# Mutating a minibinder against an HPr family phosphocarrier protein

## The starting design

The starting design was a 71-residue minibinder that laid its strands against the helices and one strand of an HPr family phosphocarrier protein from uncultured Blautia sp. Binding was never measured: every structure and outcome here came from a structure prediction model.

Target sequence: MISKHIKFNSVEEITEFVNMMSRQGYNADLSRGSFIVDAKSILGVIALGLGQIIRMDIYLDKQATAYDVEQTFTKYYA

Starting binder sequence: EEYYRLVADDNGNLELVPAEPDEIDEYAIFDGKTYKIGAMIEDGYVYVSLVDEDGNVFPLKAFPLDDLLLQ

Computed backbone of the complex, before any changes:
């Protein structure tokens, strides 16, 4: 499991993130406080809100590495 | 009252697809309880809501539809 903090500043960024996450073979959860959503759920990620610090927990499959995650999602790191 | 779910095609284009509440497969956990996540479109806005297993609807956010279509 890889954990990072991320933040979105627009609905466009959320859409881009969810599309990228949906192309991956691995799964992730996004959370803020008691609110937890699937990172592949566009409506769920929108519900977390803009401008908030969000925790991303990524559950790697056998094909992906921590380096692959960094190359893909570093632009969203808070 | 119509429910929608948001889907992406292989190219990343977004579509709002009509859905019955039992067809919704997006979920959130809040305070240890699981909800479905739905969308409704009204007056040019998208309203994101949580739906519990009894069918109660809890509005969360509203966004202009154009914010989703700017992709």
């Amino acid at each position: 499991m890889i954990s990072k903090h991320i933040k979105f500043n627009s609905v466009e960024e959320i859409t881009e993130f969810v599309n990228m996450m949906s192309r991956q073979g691995y799964n992730a959860d996004l959370s803020r406080g008691s609110f937890i959503v699937d990172a592949k759920s566009i409506l769920g990620v929108i519900a977390l809100g803009l401008g908030q610090i969000i925790r991303m927990d990524i559950y790697l499959d056998k094909q992906a590495t921590a380096y692959d995650v960094e190359q893909t999602f570093t632009k969203y790191y808070a | 009252e119509e429910y929608y779910r948001l889907v992406a095609d292989d190219n990343g284009n977004l579509e709002l697809v009509p859905a019955e509440p039992d067809e919704i497969d997006e979920y959130a956990i809040f305070d240890g309880k699981t909800y479905k996540i739905g969308a409704m479109i009204e007056d040019g806005y998208v309203y994101v809501s949580l739906v519990d297993e009894d069918g109660n609807v809890f509005p969360l956010k509203a966004f202009p539809l154009d914010d989703l279509l700017l992709q």

Binder Ile29 and Asp31 formed backbone hydrogen bonds with target Ile36 and Ser34, respectively. Binder Ala28, Phe30, Leu50 and Leu60 gathered around target Phe35, while binder Leu6, Ile37 and Ala39 met target Leu43. Binder Glu26 hydrogen-bonded to target Ser41 and the backbone of target Leu43.

Each variant was made from, and compared with, the best design so far, called the working design.

## Y27R/L60V

Y27R/L60V left predicted binding about the same and was not kept. Binder residue 27 only grazed target Val37 and Asp38, whether tyrosine or arginine. The shorter Val60 lost contact with target Phe35, and binder Lys61 came off target Ala47, with no evident net cost.

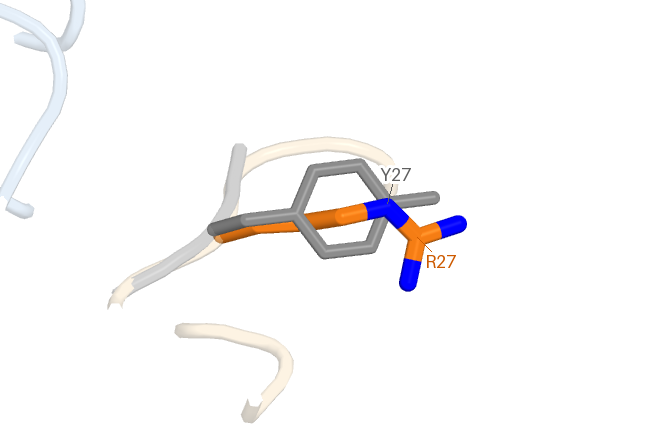
Y27R, with the old side chain gray and the new one orange; target residues, blue in other close-ups, are too distant to be drawn. Each close-up shows one of several predicted models, with close polar atoms joined by dashes; some don't hold up in repeat predictions, and the text doesn't count them.

## N11D/A28E

N11D/A28E came out behind in the prediction, and the variant could not be placed reliably on the target. Binder Asn11 had made no steady contact, whereas Ala28 had rested against target Phe35. A larger, charged side chain beside that ring is the likelier problem, although this pair alone could not establish it.

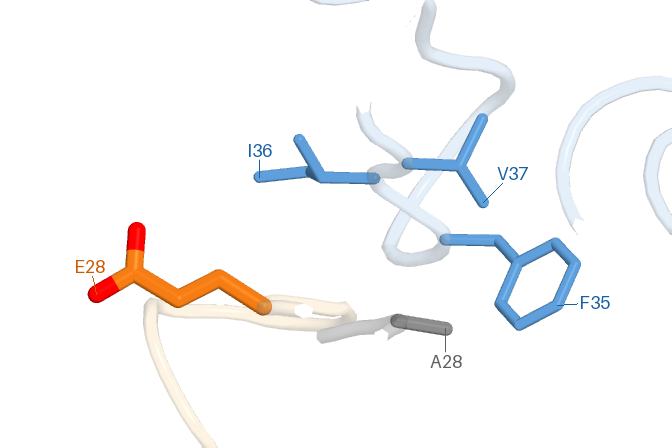
A28E, with the variant laid onto the earlier design's pose, beside target Phe35, Ile36 and Val37.

## A39I

A39I was predicted to weaken binding. Binder Ala39, on the fourth strand, had touched target Leu43, and with isoleucine no dependable binding arrangement emerged. The site may lack room for a branched side chain, even a hydrophobic one.

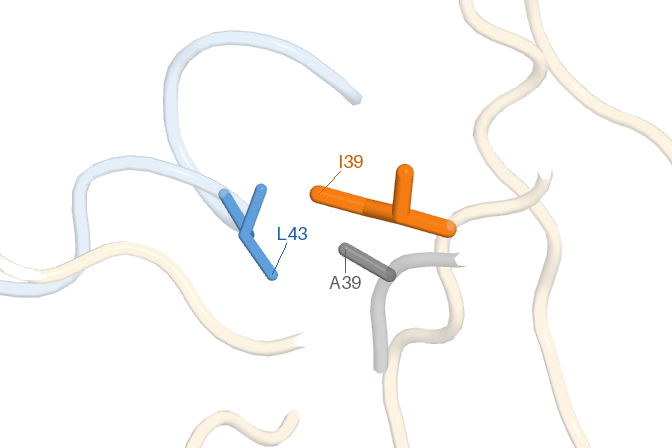
A39I beside target Leu43.

## A8M

A8M was predicted to strengthen binding greatly and became the working design. On the binder's first strand, Ala8 had only brushed target Asn19, but Met8 lay against target Thr15, Val18 and Asn19. Long and flexible, methionine probably filled a gap over this helix that alanine could not span.

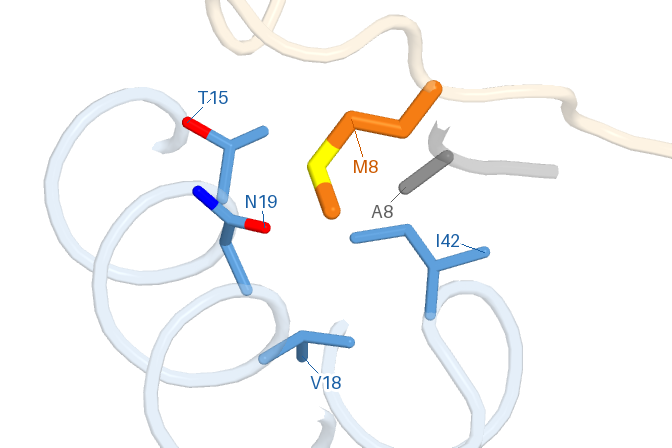
A8M with target Thr15, Val18, Asn19 and Ile42.

## L60P

L60P fell far behind in the prediction, yielding no trustworthy complex. Binder Leu60 had contacted target Phe35 from the sixth strand. Losing that contact had been tolerated in Y27R/L60V, so the backbone is the likelier explanation: proline lacks an amide hydrogen and tends to disrupt strands.

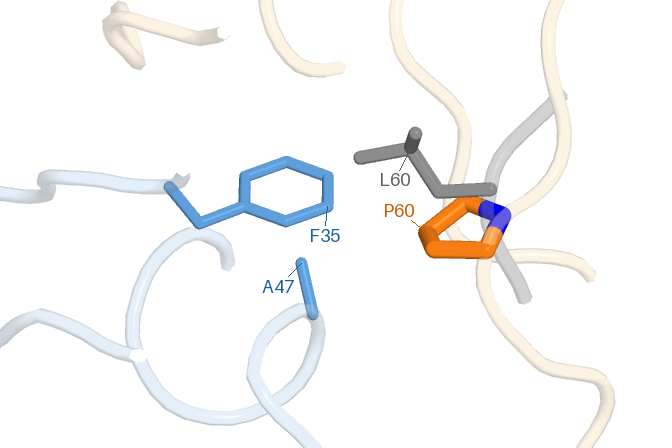
L60P with target Phe35 and Ala47.

## G12L/F63Y

G12L/F63Y was superior by the score, and both mutations were carried forward. Binder Gly12 had scarcely reached target Thr15, whereas Leu12 covered target Thr15, Glu16 and Asn19. Binder Tyr63 kept the ring's contact with target Ile46 and added a hydrogen bond to its backbone.

Elsewhere, binder Leu14 gained contact with target Ile42, and binder Leu68 with target Ile46. Both the wider helix coverage and the new hydrogen bond could have helped, and their shares cannot be separated.

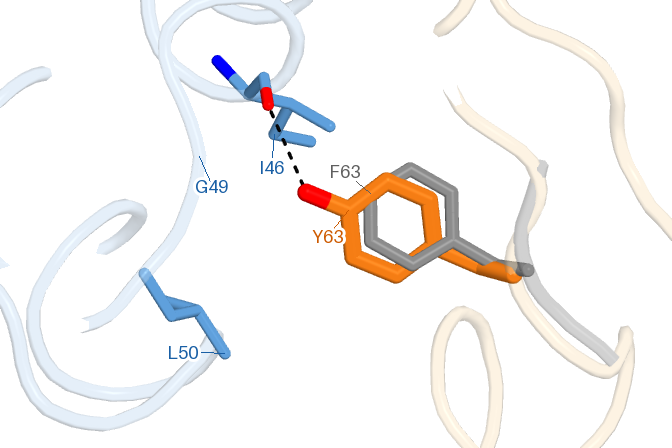
F63Y with target Ile46, Gly49 and Leu50.

## I29L

I29L came out level in the prediction and was not adopted. Binder Leu29 preserved the backbone hydrogen bond to target Ile36 and also leaned against that residue, while binder Leu68 lost touch with target Ile46. A new contact need not bring a net gain.

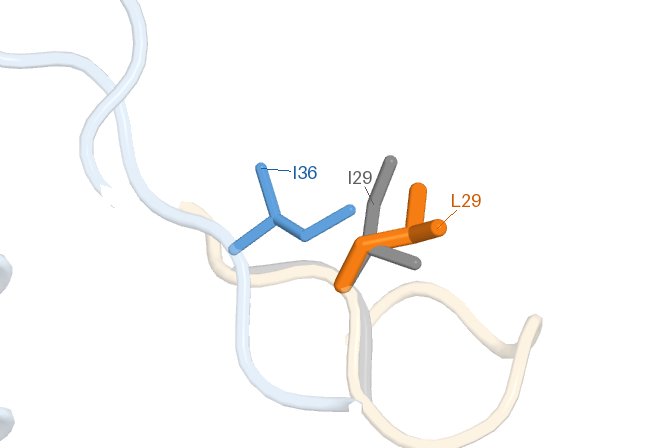
I29L beside target Ile36.

## L14I/I29F

With L14I/I29F, predicted binding was essentially unchanged, so the working design stood. Binder Phe29 kept the backbone bond and added packing against target Ile36. Binder Ile14 retained target Thr15 but lost target Ile42, and binder Leu6 and Leu68 parted from target Ile42 and Ile46, respectively. These changes may have been minor or may have offset one another.

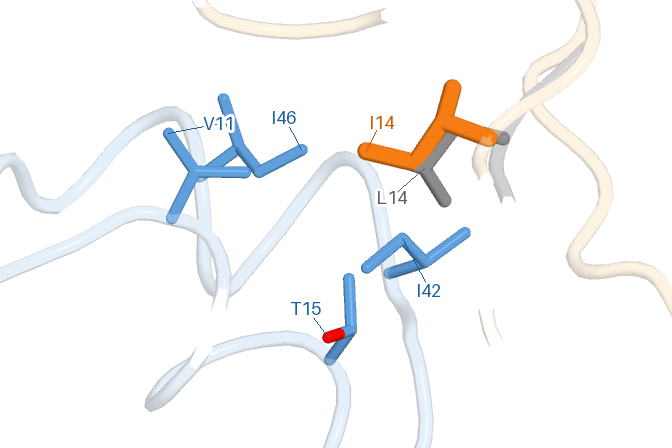
L14I with target Val11, Thr15, Ile42 and Ile46.

## I29T

I29T was comparable by the score and was set aside. The backbone bond to target Ile36 survived again, although binder Phe30 lost contact with target Ser34. Tolerance of aliphatic, aromatic and polar side chains suggests that binder position 29 worked mainly through its backbone.

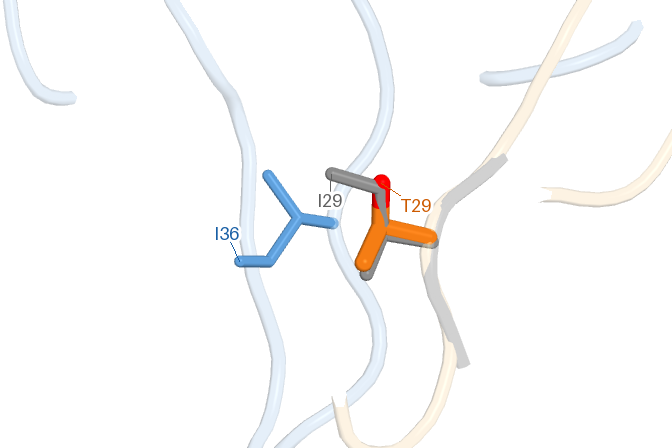
I29T beside target Ile36.

## E26D

E26D made no clear difference to predicted binding and was not retained. Binder Glu26 had hydrogen-bonded to target Ser41 and the backbone of target Ile42 and Leu43. The shorter aspartate kept only the serine bond and rested against target Leu43. A carboxylate reaching that serine was apparently sufficient.

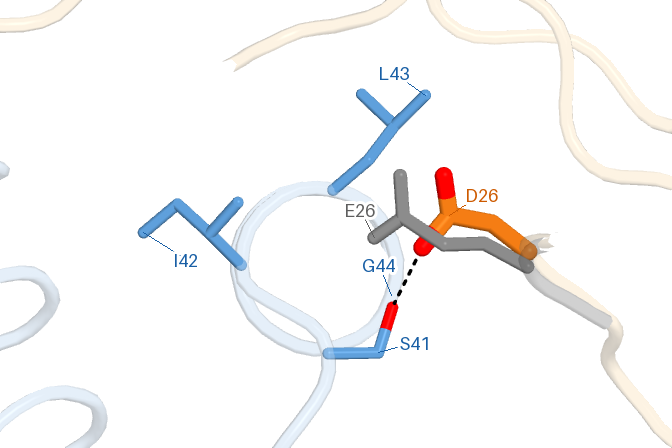
E26D with target Ser41, Ile42, Leu43 and Gly44.

## L6V/I37E

L6V/I37E was predicted to weaken binding severely, and the binder's placement became uncertain. Binder Leu6 had contacted target Ile42 and Leu43, and binder Ile37 had also met that leucine. Shortening one side chain and charging the other probably spoiled this hydrophobic cluster, though neither mutation was tested alone.

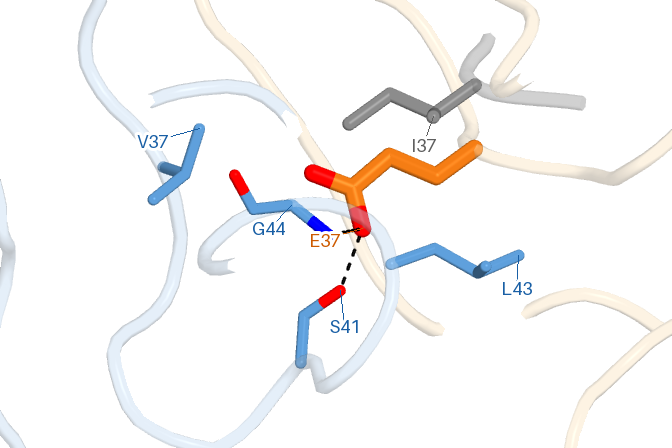
I37E with target Val37, Ser41, Leu43 and Gly44.

## L6R

L6R was far inferior by the score. Binder Arg6 still touched target Ile42 but lost target Leu43, and binder Met8 came away from target Thr15, Val18 and Asn19. New contacts, from binder Glu26 to target Leu43 and binder Tyr63 to target Val11, did not compensate. A long, charged residue on this nonpolar patch seems to have disturbed the neighboring packing as well.

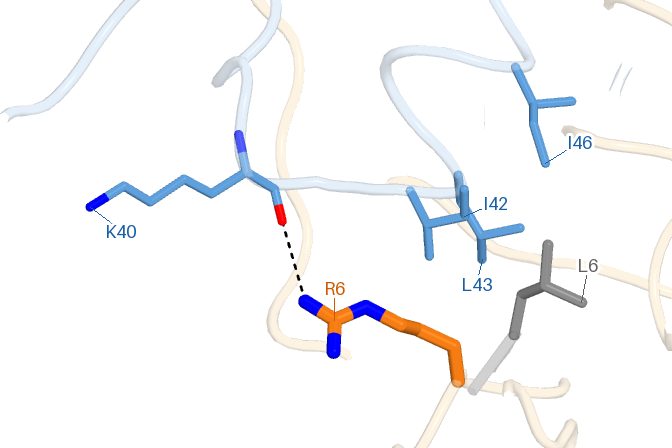
L6R with target Lys40, Ile42, Leu43 and Ile46.

## K61Q

K61Q came out ahead in the prediction and joined the working design. By this stage binder Lys61 had no stable target contact. Gln61 hydrogen-bonded to the backbone of target Ala47 and nestled against target Ala47 and Gly49. Binder Tyr63 also reached target Val11 and Leu50, while binder Glu26 lost its packing, but not its hydrogen bond, with target Ser41. A neutral amide plausibly fitted this helix end better than the longer lysine.

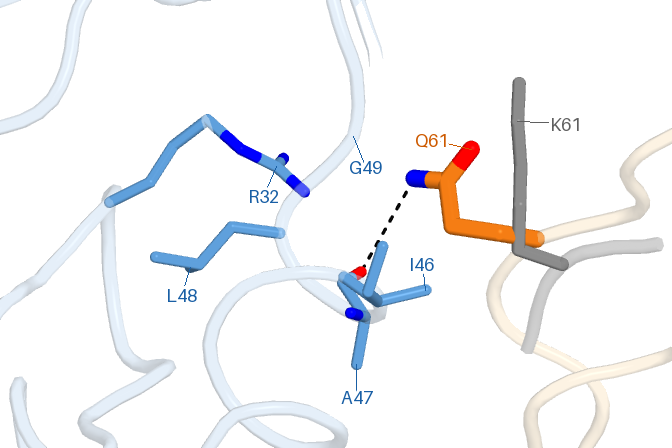
K61Q with target Arg32, Ile46, Ala47, Leu48 and Gly49.

## N11D

N11D alone was neutral in the prediction and was not kept. Neither residue at this binder loop position engaged the target consistently. This points to A28E as the cause of the N11D/A28E setback, although the working design had changed in between.

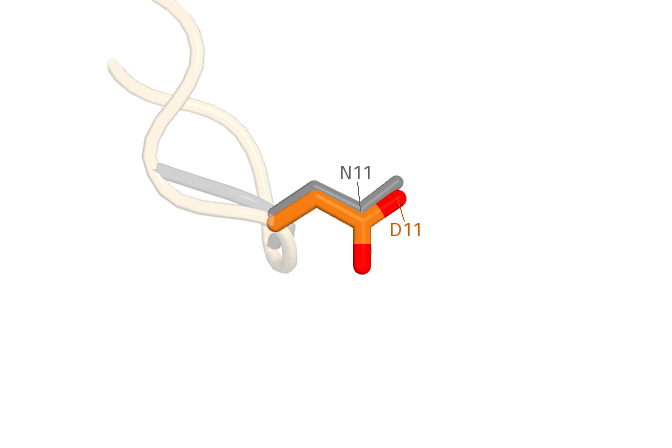
N11D, with no target residue near enough to be drawn.

## L60F

L60F scored about even with the working design, which stayed as it was. Binder Phe60 maintained contact with target Phe35 and added target Ala47, while binder Phe30 slipped off target Ser34. Extra bulk was accommodated without apparent benefit.

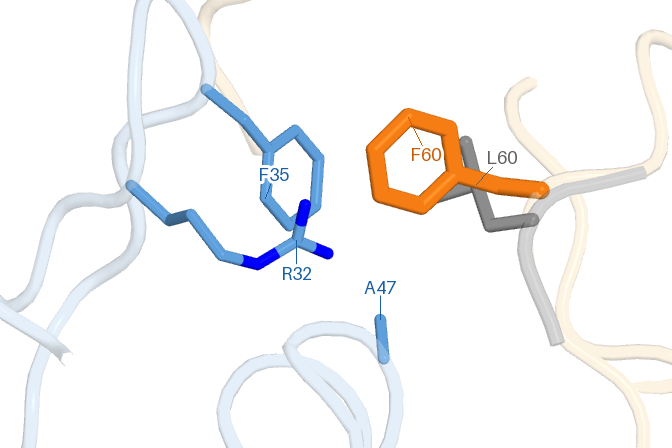
L60F with target Arg32, Phe35 and Ala47.

## F30Y/L50I

Predicted binding held steady with F30Y/L50I, and neither mutation was carried forward. Binder Tyr30 contacted target Ser34 and Phe35 as phenylalanine had. Binder Ile50 only skimmed target Phe35, where leucine had sat firmly, suggesting some latitude in the packing around that ring.

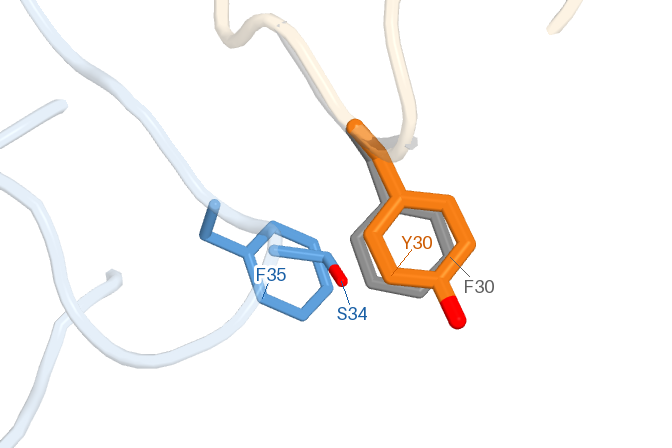
F30Y with target Ser34 and Phe35.

## E26R

E26R was predicted to weaken binding sharply. Binder Arg26 formed a salt bridge with target Asp38 but gave up the hydrogen bonds to target Ser41 and the backbone of target Ile42 and Leu43. Binder Gln61 lost target Gly49, and binder Tyr63 lost target Val11 and Leu50, although binder Gln71 picked up that valine.

Backbone amides at the start of a helix favor an acceptor such as a carboxylate. This may explain why either acid served here and arginine did not, despite its salt bridge.

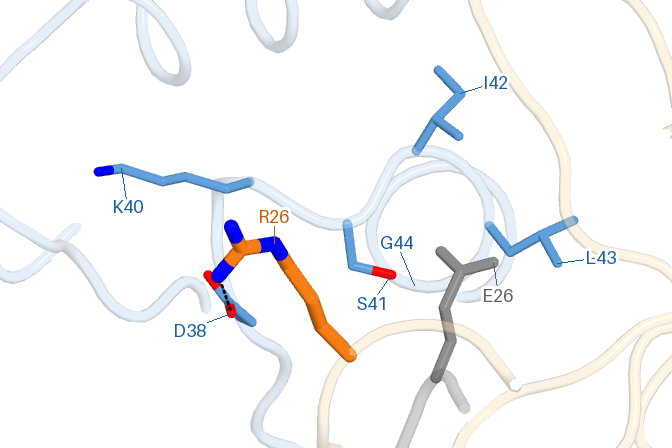
E26R with target Asp38, Lys40, Ser41, Ile42, Leu43 and Gly44.

## F30L/L60V

F30L/L60V was predicted to strengthen binding, and both mutations were kept. Binder Leu30 stayed against target Phe35 but no longer against target Ser34, which gained an additional hydrogen bond from binder Asp31. Binder Val60 traded leucine's packing on target Phe35 for glancing contact with that ring and target Ala47.

The smaller Leu30 may have made room for the new bond. L60V had brought no gain alongside Y27R, but that was on a different background, so the credit belongs to the pair.

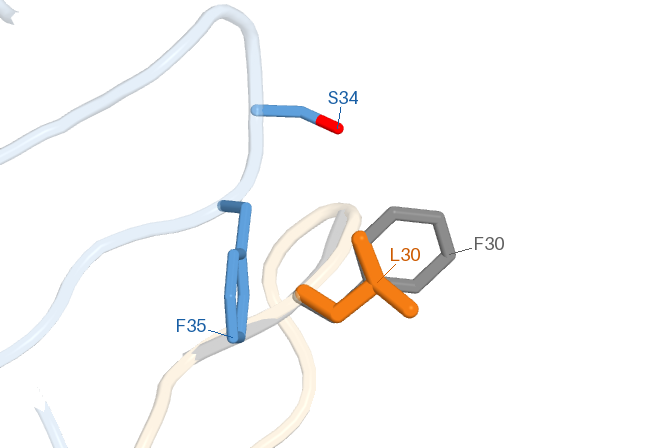
F30L with target Ser34 and Phe35.

## The final design: A8M/G12L/F30L/L60V/K61Q/F63Y

This last working design was the best overall. It came out far ahead of the start in the prediction, and its interface was modelled with confidence.

Final binder sequence: EEYYRLVMDDNLNLELVPAEPDEIDEYAILDGKTYKIGAMIEDGYVYVSLVDEDGNVFPVQAYPLDDLLLQ

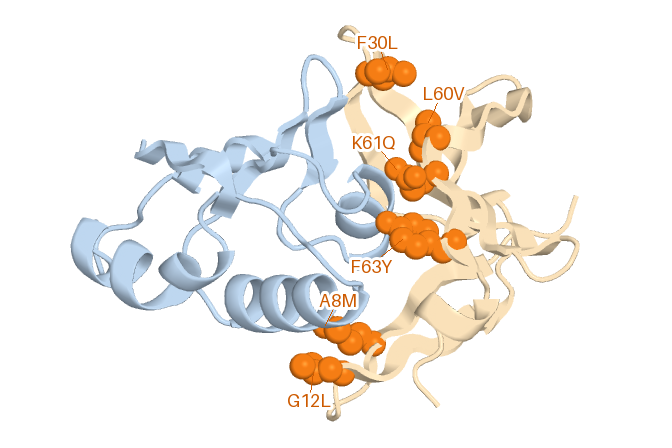
The final complex, with the target pale blue, the binder pale orange and side chains that differ from the start as orange spheres.

## What this target wants from a binder

The predictions favor a hydrophobic center over target Ile42 and Leu43, supplied by binder Leu6, Leu14, Ile37, Val48 and a small Ala39. They also favor long nonpolar side chains along target Thr15 to Asn19: binder Met8 has the clearest support, while Leu12 was tested only with Tyr63.

Along the target's strand, the favored arrangement pairs backbones through binder positions 29 and 31 and sets binder Ala28, Leu30 and Leu50 against target Phe35. Binder positions 29 and 60 accept varied side chains. The preferred polar contacts are an acid at binder position 26, facing target Ser41, and hydrogen bonds from binder Gln61 and Tyr63 to the backbone of target Ala47 and Ile46.

The predictions disfavor arginine at binder position 6 or 26, isoleucine at 39 and proline at 60. On the less direct evidence of paired mutations, they also argue against acidic side chains at binder positions 28 and 37, which face nonpolar target surface.